The target is mycothiol acetyltransferase from Microbulbifer: MDDSVRLVDPAPEHLPILMSWITAKDQCEQWGGPLFRYPFTRESFREDCRWGELAGGALVGGDGELLAFGQYYLRRDRCHFGRLIVSPAHRGLRLGEELVRELARKGCEELGAEECSLFVLKDNAAAQALYDRLGFARADYPEPFDWLDQCEYLVAPAGALCGPAVSNTL

The starting binder is a 116-residue nanobody: QLQLVESGGGLVQAGGSLRLSCTASGSIGDAGWFRQGPGKEREFVAVIKGSGGSTYYVDSVKGRFTISRDNAKNTLYLQMNSLKSEDTAVYYCAAEPSRRYDEIYWGKGTRVTVSS

The site is built mostly from target loops. It mixes hydrophobic residues (Pro34, Leu35, Leu54, Tyr73, Trp147) with positive charges (Arg37, Arg50, Arg75) and negative ones (Glu47, Asp48, Glu53, Glu143, Asp146). Every structure and outcome here reflects a computer model's view of the interface, not a laboratory measurement.

Each candidate changes the working design, the best binder so far. Residues are numbered sequentially, not by an antibody scheme.

Is complex formation favoured or disfavoured by G52D+P97D+D102G? Of the old residues, only Asp102 steadily touches the target, at Tyr73, Arg75 and Arg83. Neither: predicted binding is about the same, so the starting design stays. Gly102 gives up a salt bridge to Arg83, and Asp52 sits near the target's like-charged Glu47, apparently at little net cost.

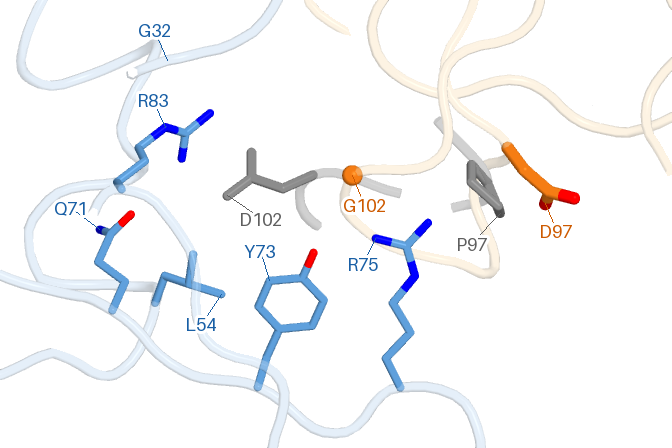
D102G and P97D with target Tyr73, Arg75 and Arg83; old side chains are gray, new ones orange and target residues blue. Only one of the repeated predictions is pictured each time, with dashes for its possible hydrogen bonds; the text follows the consensus of the predictions, so the two can differ.

How would binding shift with A31V+E103Q+Y105F? Binder Glu103 forms a salt bridge with target Arg75, while Ala31 and Tyr105 only graze the site. It would likely weaken sharply, and no reliable binding pose emerges. Losing the charge pair is a plausible cause, though the other changes may contribute.

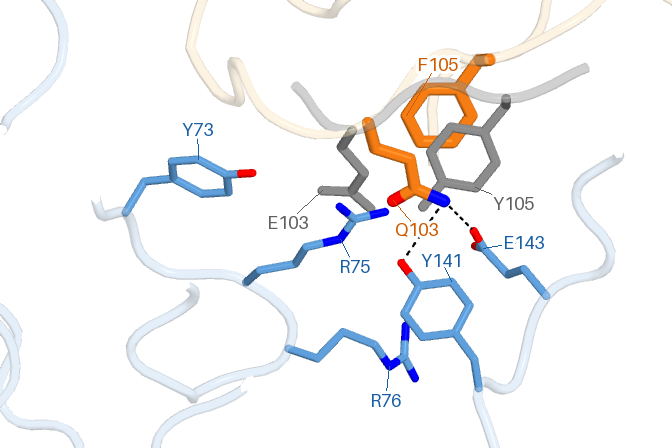
E103Q and Y105F with target Arg75, Arg76 and Glu143.

What does K49R do to recognition of the target? Binder Lys49 rests against target Glu47 and pairs with Asp48, close to Arg37. Predicted recognition suffers. Arginine keeps the salt bridge and adds contacts with target Leu35, so the contacts don't explain the loss. Its bulkier charged tip may fit less comfortably beside Arg37.

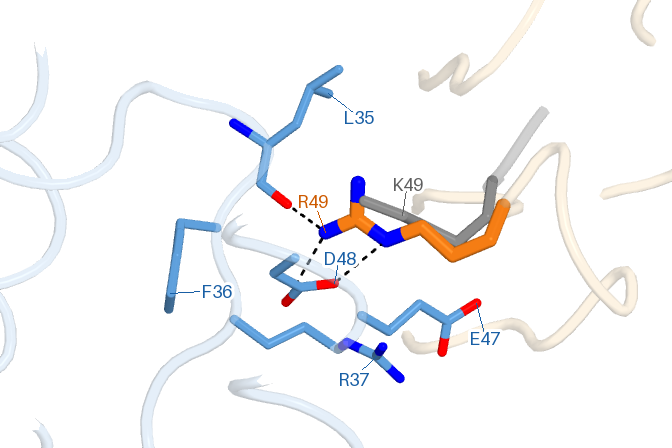
K49R with target Leu35, Arg37, Glu47 and Asp48.

Does G29N+S98A+D102G favour or disfavour the complex? Binder Gly29 and Ser98 have no stable partners, while Asp102 meets target Tyr73, Arg75 and Arg83. The complex is favoured in the prediction, and this becomes the working design. Gly102 keeps a backbone hydrogen bond to Arg75, Asn29 brushes target Arg50, and binder Tyr105 gains a hydrogen bond to target Glu143. D102G also appeared in a neutral candidate, and no single change can take the credit.

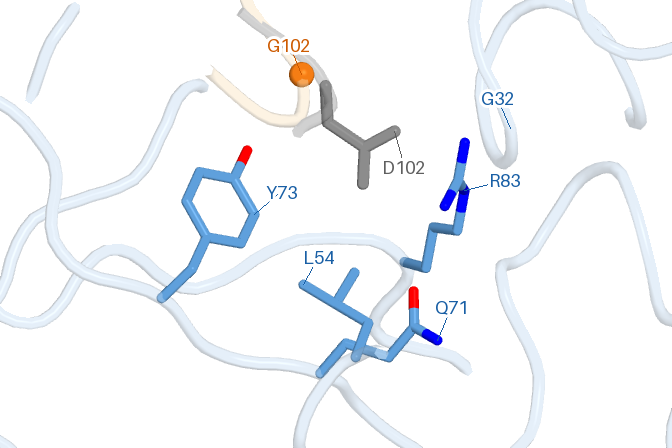
D102G with target Leu54, Tyr73 and Arg83.

How would binding shift if the binder took on S51G+G52S+R99N? Ser51 skims target Glu47, and the other two make no lasting contact. It is predicted to strengthen, and all three changes are carried forward. Ser52 hydrogen-bonds to Glu47 through both backbone and side chain. A small hydroxyl suits a carboxylate, making this the likeliest contributor, though it is not tested alone.

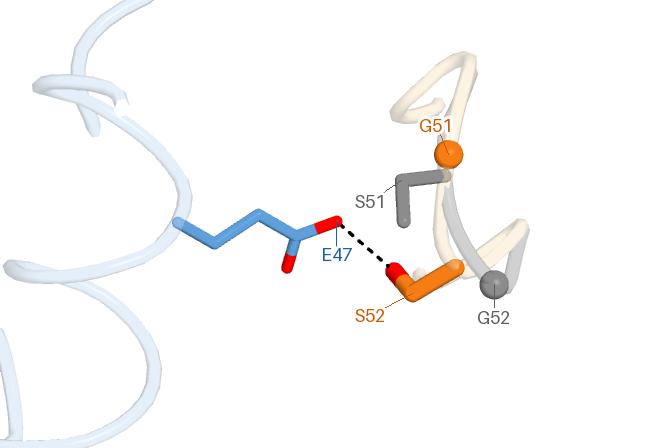
G52S and S51G with target Glu47.

What is the effect of G32E+S52T+S54Y on recognition? Binder Ser52 holds target Glu47, Gly32 lightly touches Leu35, and Ser54 grazes Arg37 and Glu47. Modelled recognition suffers badly, leaving no dependable pose. Every replacement is larger, so crowding is possible, as is a penalty for putting charge beside the target's hydrophobic Leu35.

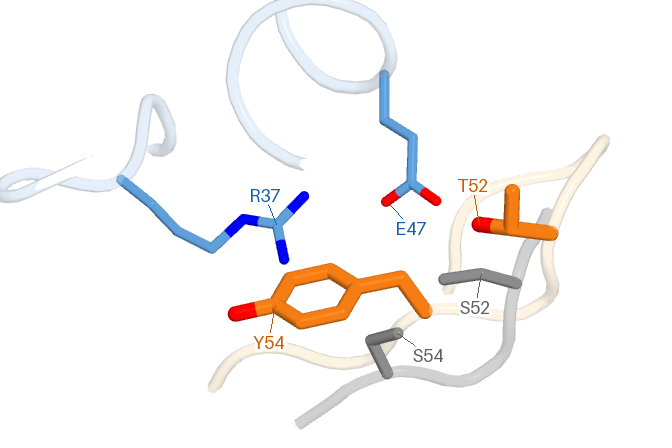
S54Y and S52T with target Arg37 and Glu47.

Is complex formation helped or hindered by A98R, where the alanine has no steady hold on the target? It is predicted to be helped, and Arg98 joins the working design. The arginine finds no steady partner either, so direct contacts don't explain the gain.

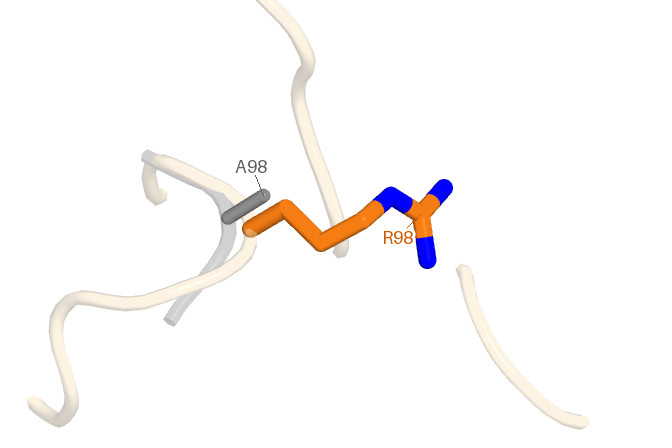
A98R, with no target residue close enough to draw.

How would binding respond to Y56W? Binder Tyr56 lies against target Arg37 and hydrogen-bonds to the backbone of Tyr38. It is expected to weaken. Tryptophan keeps the Arg37 contact and reaches target Pro39 but loses the hydrogen bond, suggesting that the hydroxyl is worth more here than a larger ring.

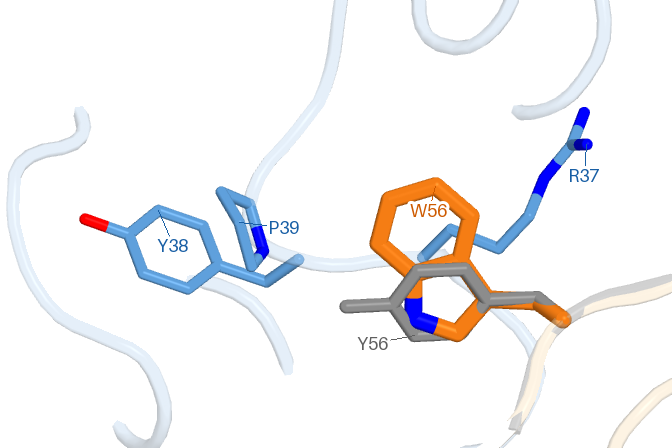
Y56W with target Arg37, Tyr38 and Pro39.

How does recognition fare with P97D+R98A+N99L, at positions with no persistent target contact? It looks essentially the same in the model, and the working design stands. The new residues also stay unengaged, while binder Tyr101 gains a hydrogen bond to target Arg83. Arg98 seems dispensable in this combination, perhaps because the other changes compensate.

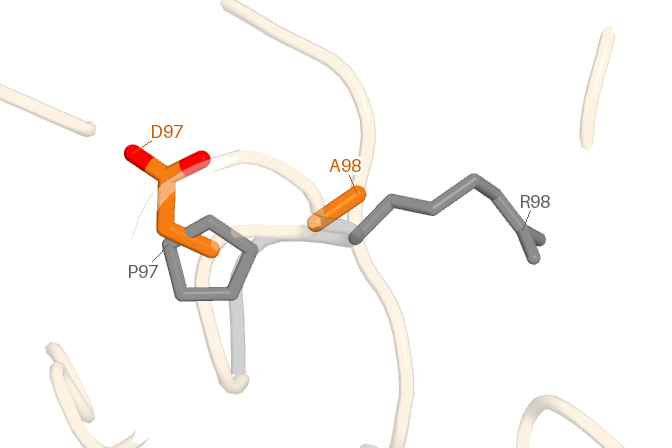
P97D and R98A, with no target residue close enough to draw.

Is the complex favoured or disfavoured by D30Y+K49Y+G102Y? Binder Asp30 and Gly102 make only glancing contacts, while Lys49 pairs with target Asp48 and hydrogen-bonds to Leu35's backbone. It is strongly disfavoured in the prediction, with no convincing pose. Removing the lysine's charge and fitting in three large rings could both be responsible.

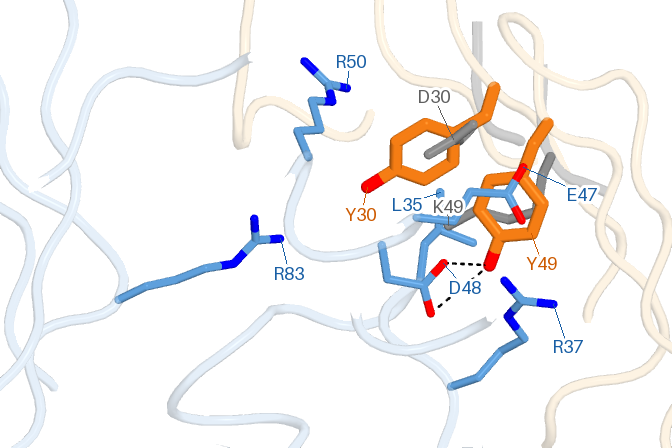
K49Y and D30Y with target Leu35, Asp48 and Arg50.

How would binding shift with N29Y+P97D+R100Y? Among the old residues, only Asn29 reaches the target, brushing Arg50. It is predicted to stay about level, so the changes are not kept. Tyr29 settles against Arg50 while binder Tyr105 loses its hydrogen bond to target Glu143, possibly an even trade.

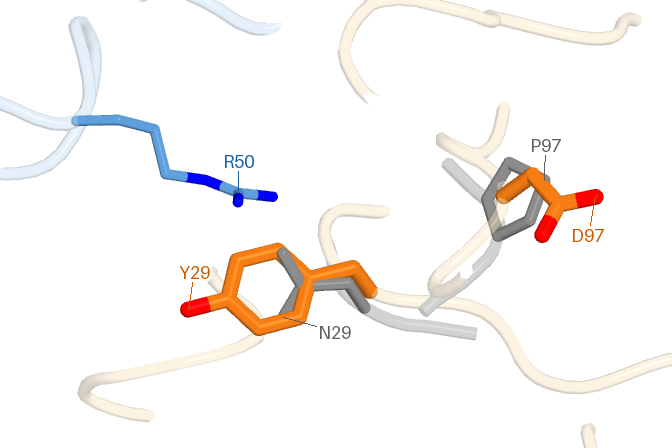
N29Y and P97D with target Arg50.

What does S52N+E96H+Y101S do to recognition? Binder Ser52 bonds to target Glu47, Glu96 pairs with target Arg50, and Tyr101 contacts target Arg50, Glu53, Leu54 and Tyr73. Predicted recognition suffers. Asn52 retains a hydrogen bond to Glu47, but His96 trades the salt bridge for contact with target Leu35. Ser101 still reaches Arg50 and Tyr73 but loses Leu54 and Glu53. New hydrogen bonds elsewhere apparently cannot replace the charge pair and the ring.

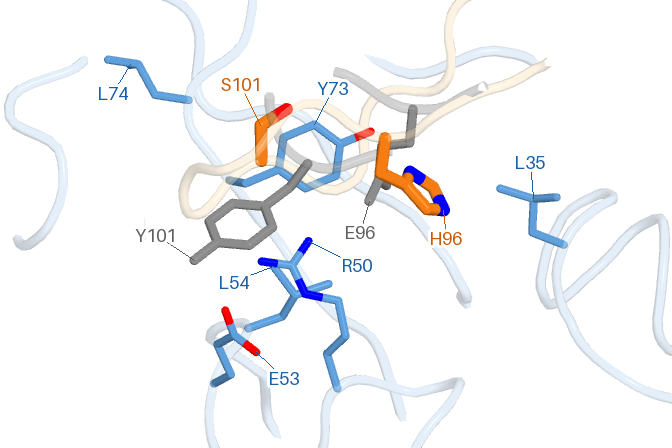
Y101S and E96H with target Leu35, Arg50, Leu54 and Tyr73.

Does Y101F favour or disfavour complex formation? The tyrosine lies against target Arg50, Leu54 and Tyr73 and hydrogen-bonds to Glu53. Neither, in the model, and Tyr101 stays. Phenylalanine preserves the packing without the hydrogen bond, which suggests that the hydroxyl adds little.

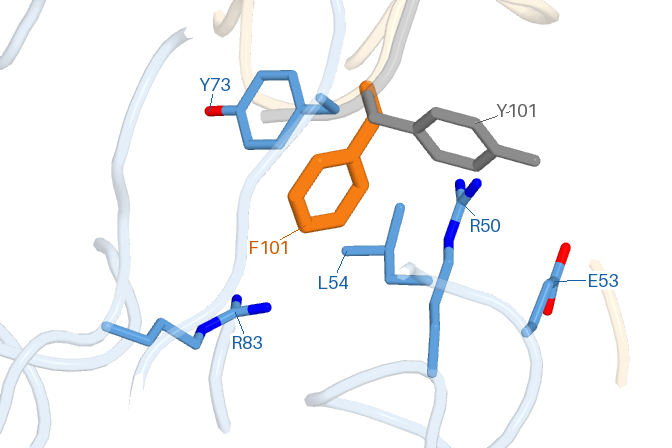
Y101F with target Arg50, Glu53, Leu54 and Tyr73.

How would binding shift if that same tyrosine, with the same partners, took the change Y101G? It is predicted to weaken greatly. Glycine hardly reaches target Arg50, Leu54 or Tyr73, and binder Val47, Tyr56 and Tyr105 lose contacts too. Read alongside the phenylalanine and serine candidates, this points to the aromatic ring as an anchor for the wider interface.

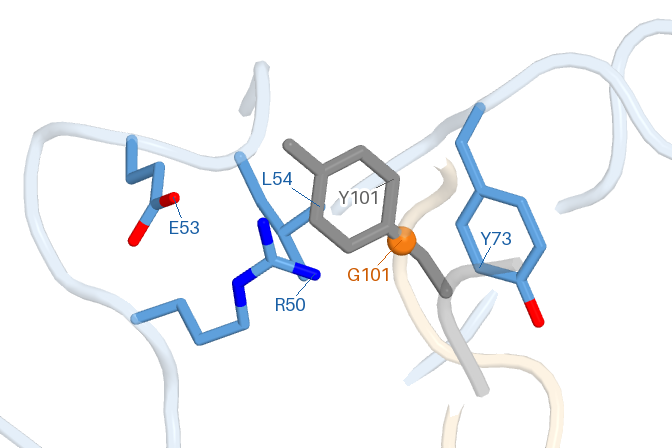
Y101G with target Arg50, Glu53, Leu54 and Tyr73.

What is the effect of N29G+G51R+S52D on recognition? Binder Asn29 grazes target Arg50, while Gly51 skims target Glu47 and Ser52 hydrogen-bonds to it. Computed recognition suffers severely. Arg51 gains a salt bridge to target Glu53, but Asp52 replaces the hydrogen bonds with a like charge, and binder Lys49 loses contacts. Asp52 was tolerated in the first candidate, where it replaced glycine, so losing serine's bonds or adding arginine's bulk may matter more than repulsion alone.

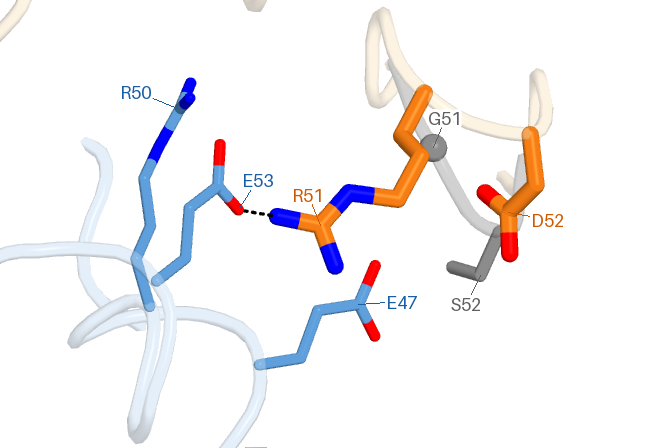
S52D and G51R with target Glu47, Arg50 and Glu53.

Is the complex favoured or disfavoured by N29Y alone, where asparagine just reaches target Arg50? Neither: predicted formation is essentially unaffected, and Asn29 stays. Tyrosine makes fuller contact with Arg50, but that extra packing seems to add little.

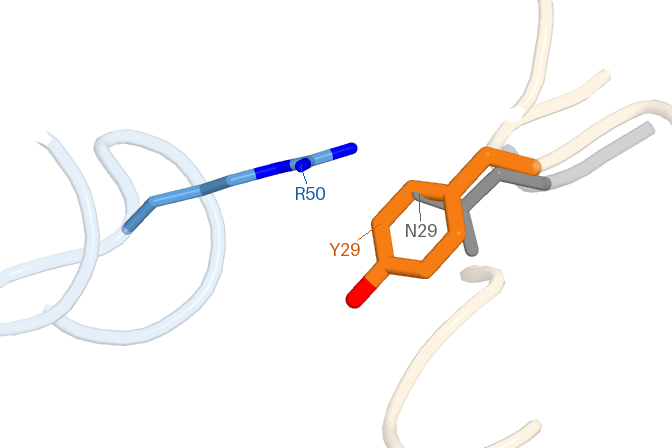
N29Y with target Arg50.

How would binding move with G51S, where glycine lightly touches target Glu47? The model expects no real shift, so Gly51 remains. The restored serine hydrogen-bonds to Glu47, perhaps redundantly, since binder Ser52 already engages it.

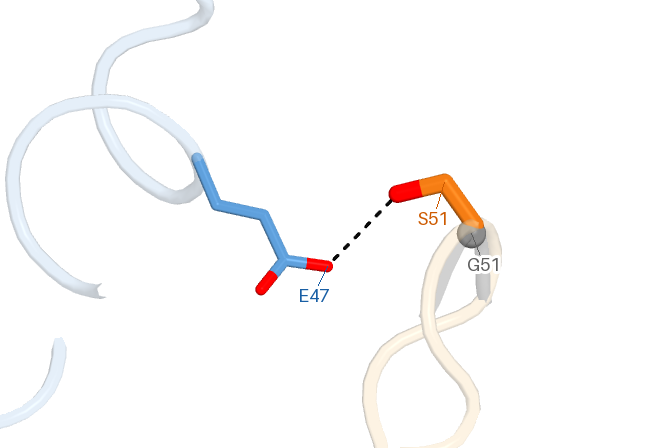
G51S with target Glu47.

How does recognition fare with D30I+E103D+I104F? Binder Asp30 brushes target Leu35 and Arg50, Glu103 pairs with target Arg75, and Ile104 rests on target Pro34 and Leu35. Predicted recognition suffers heavily, and the binder cannot be placed reliably. A shorter acid may miss Arg75 and phenylalanine may crowd the hydrophobic patch, but the three changes cannot be separated.

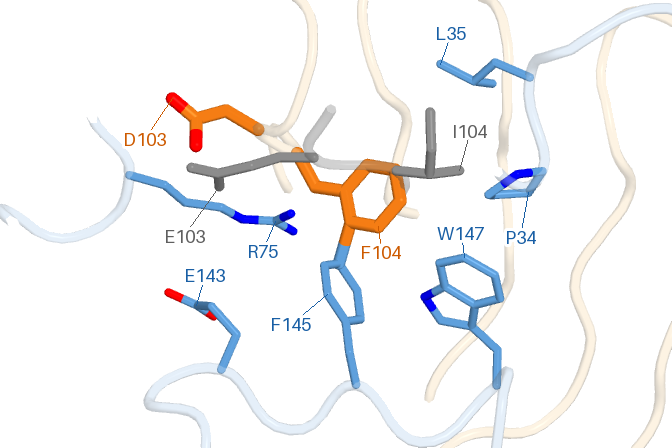
E103D and I104F with target Pro34, Leu35 and Arg75.

The best design overall is the one established by A98R, with a confidently modelled interface and far better predicted binding than the start. It carries G29N+S51G+G52S+S98R+R99N+D102G.

Its sequence is: QLQLVESGGGLVQAGGSLRLSCTASGSINDAGWFRQGPGKEREFVAVIKGGSGSTYYVDSVKGRFTISRDNAKNTLYLQMNSLKSEDTAVYYCAAEPRNRYGEIYWGKGTRVTVSS

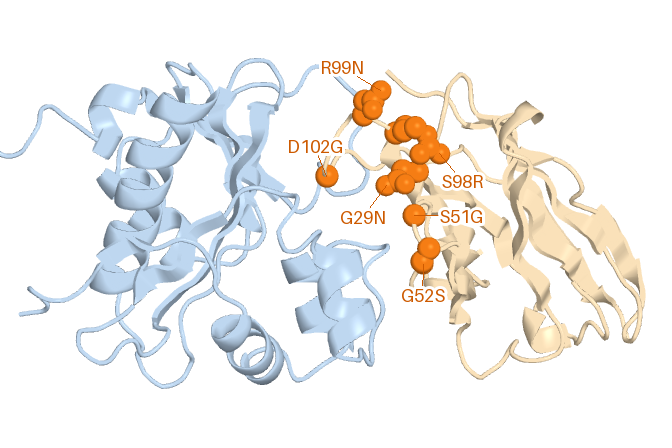
The final complex, with the target pale blue, the binder pale orange and side chains that differ from the start as orange spheres.

The predictions favour a binder that covers the target's Pro34 and Leu35 with hydrophobic side chains, here Phe34, Val47, Ile104 and Trp106. They also favour an aromatic ring at binder position 101, either tyrosine or phenylalanine, against target Arg50, Leu54 and Tyr73.

Around that packing, the preferred design matches charges: binder Lys49, Glu96, Glu103 and Arg42 meet target Asp48, Arg50, Arg75 and Asp146, respectively. Of these, only position 49 is changed alone, and there lysine beats arginine. Hydroxyl-bearing Ser52, Tyr56 and Tyr105 on the binder supply hydrogen bonds to target Glu47, the Tyr38 backbone and Glu143. Binder positions 29 and 97 to 100 look more forgiving.

The predictions argue against removing the ring at 101 or enlarging the side chains at 49 and 56. With less certainty, because those changes came in groups, they also discourage breaking the salt bridges at 49, 96 and 103, replacing Ser52, or adding bulk or charge beside the target's Leu35.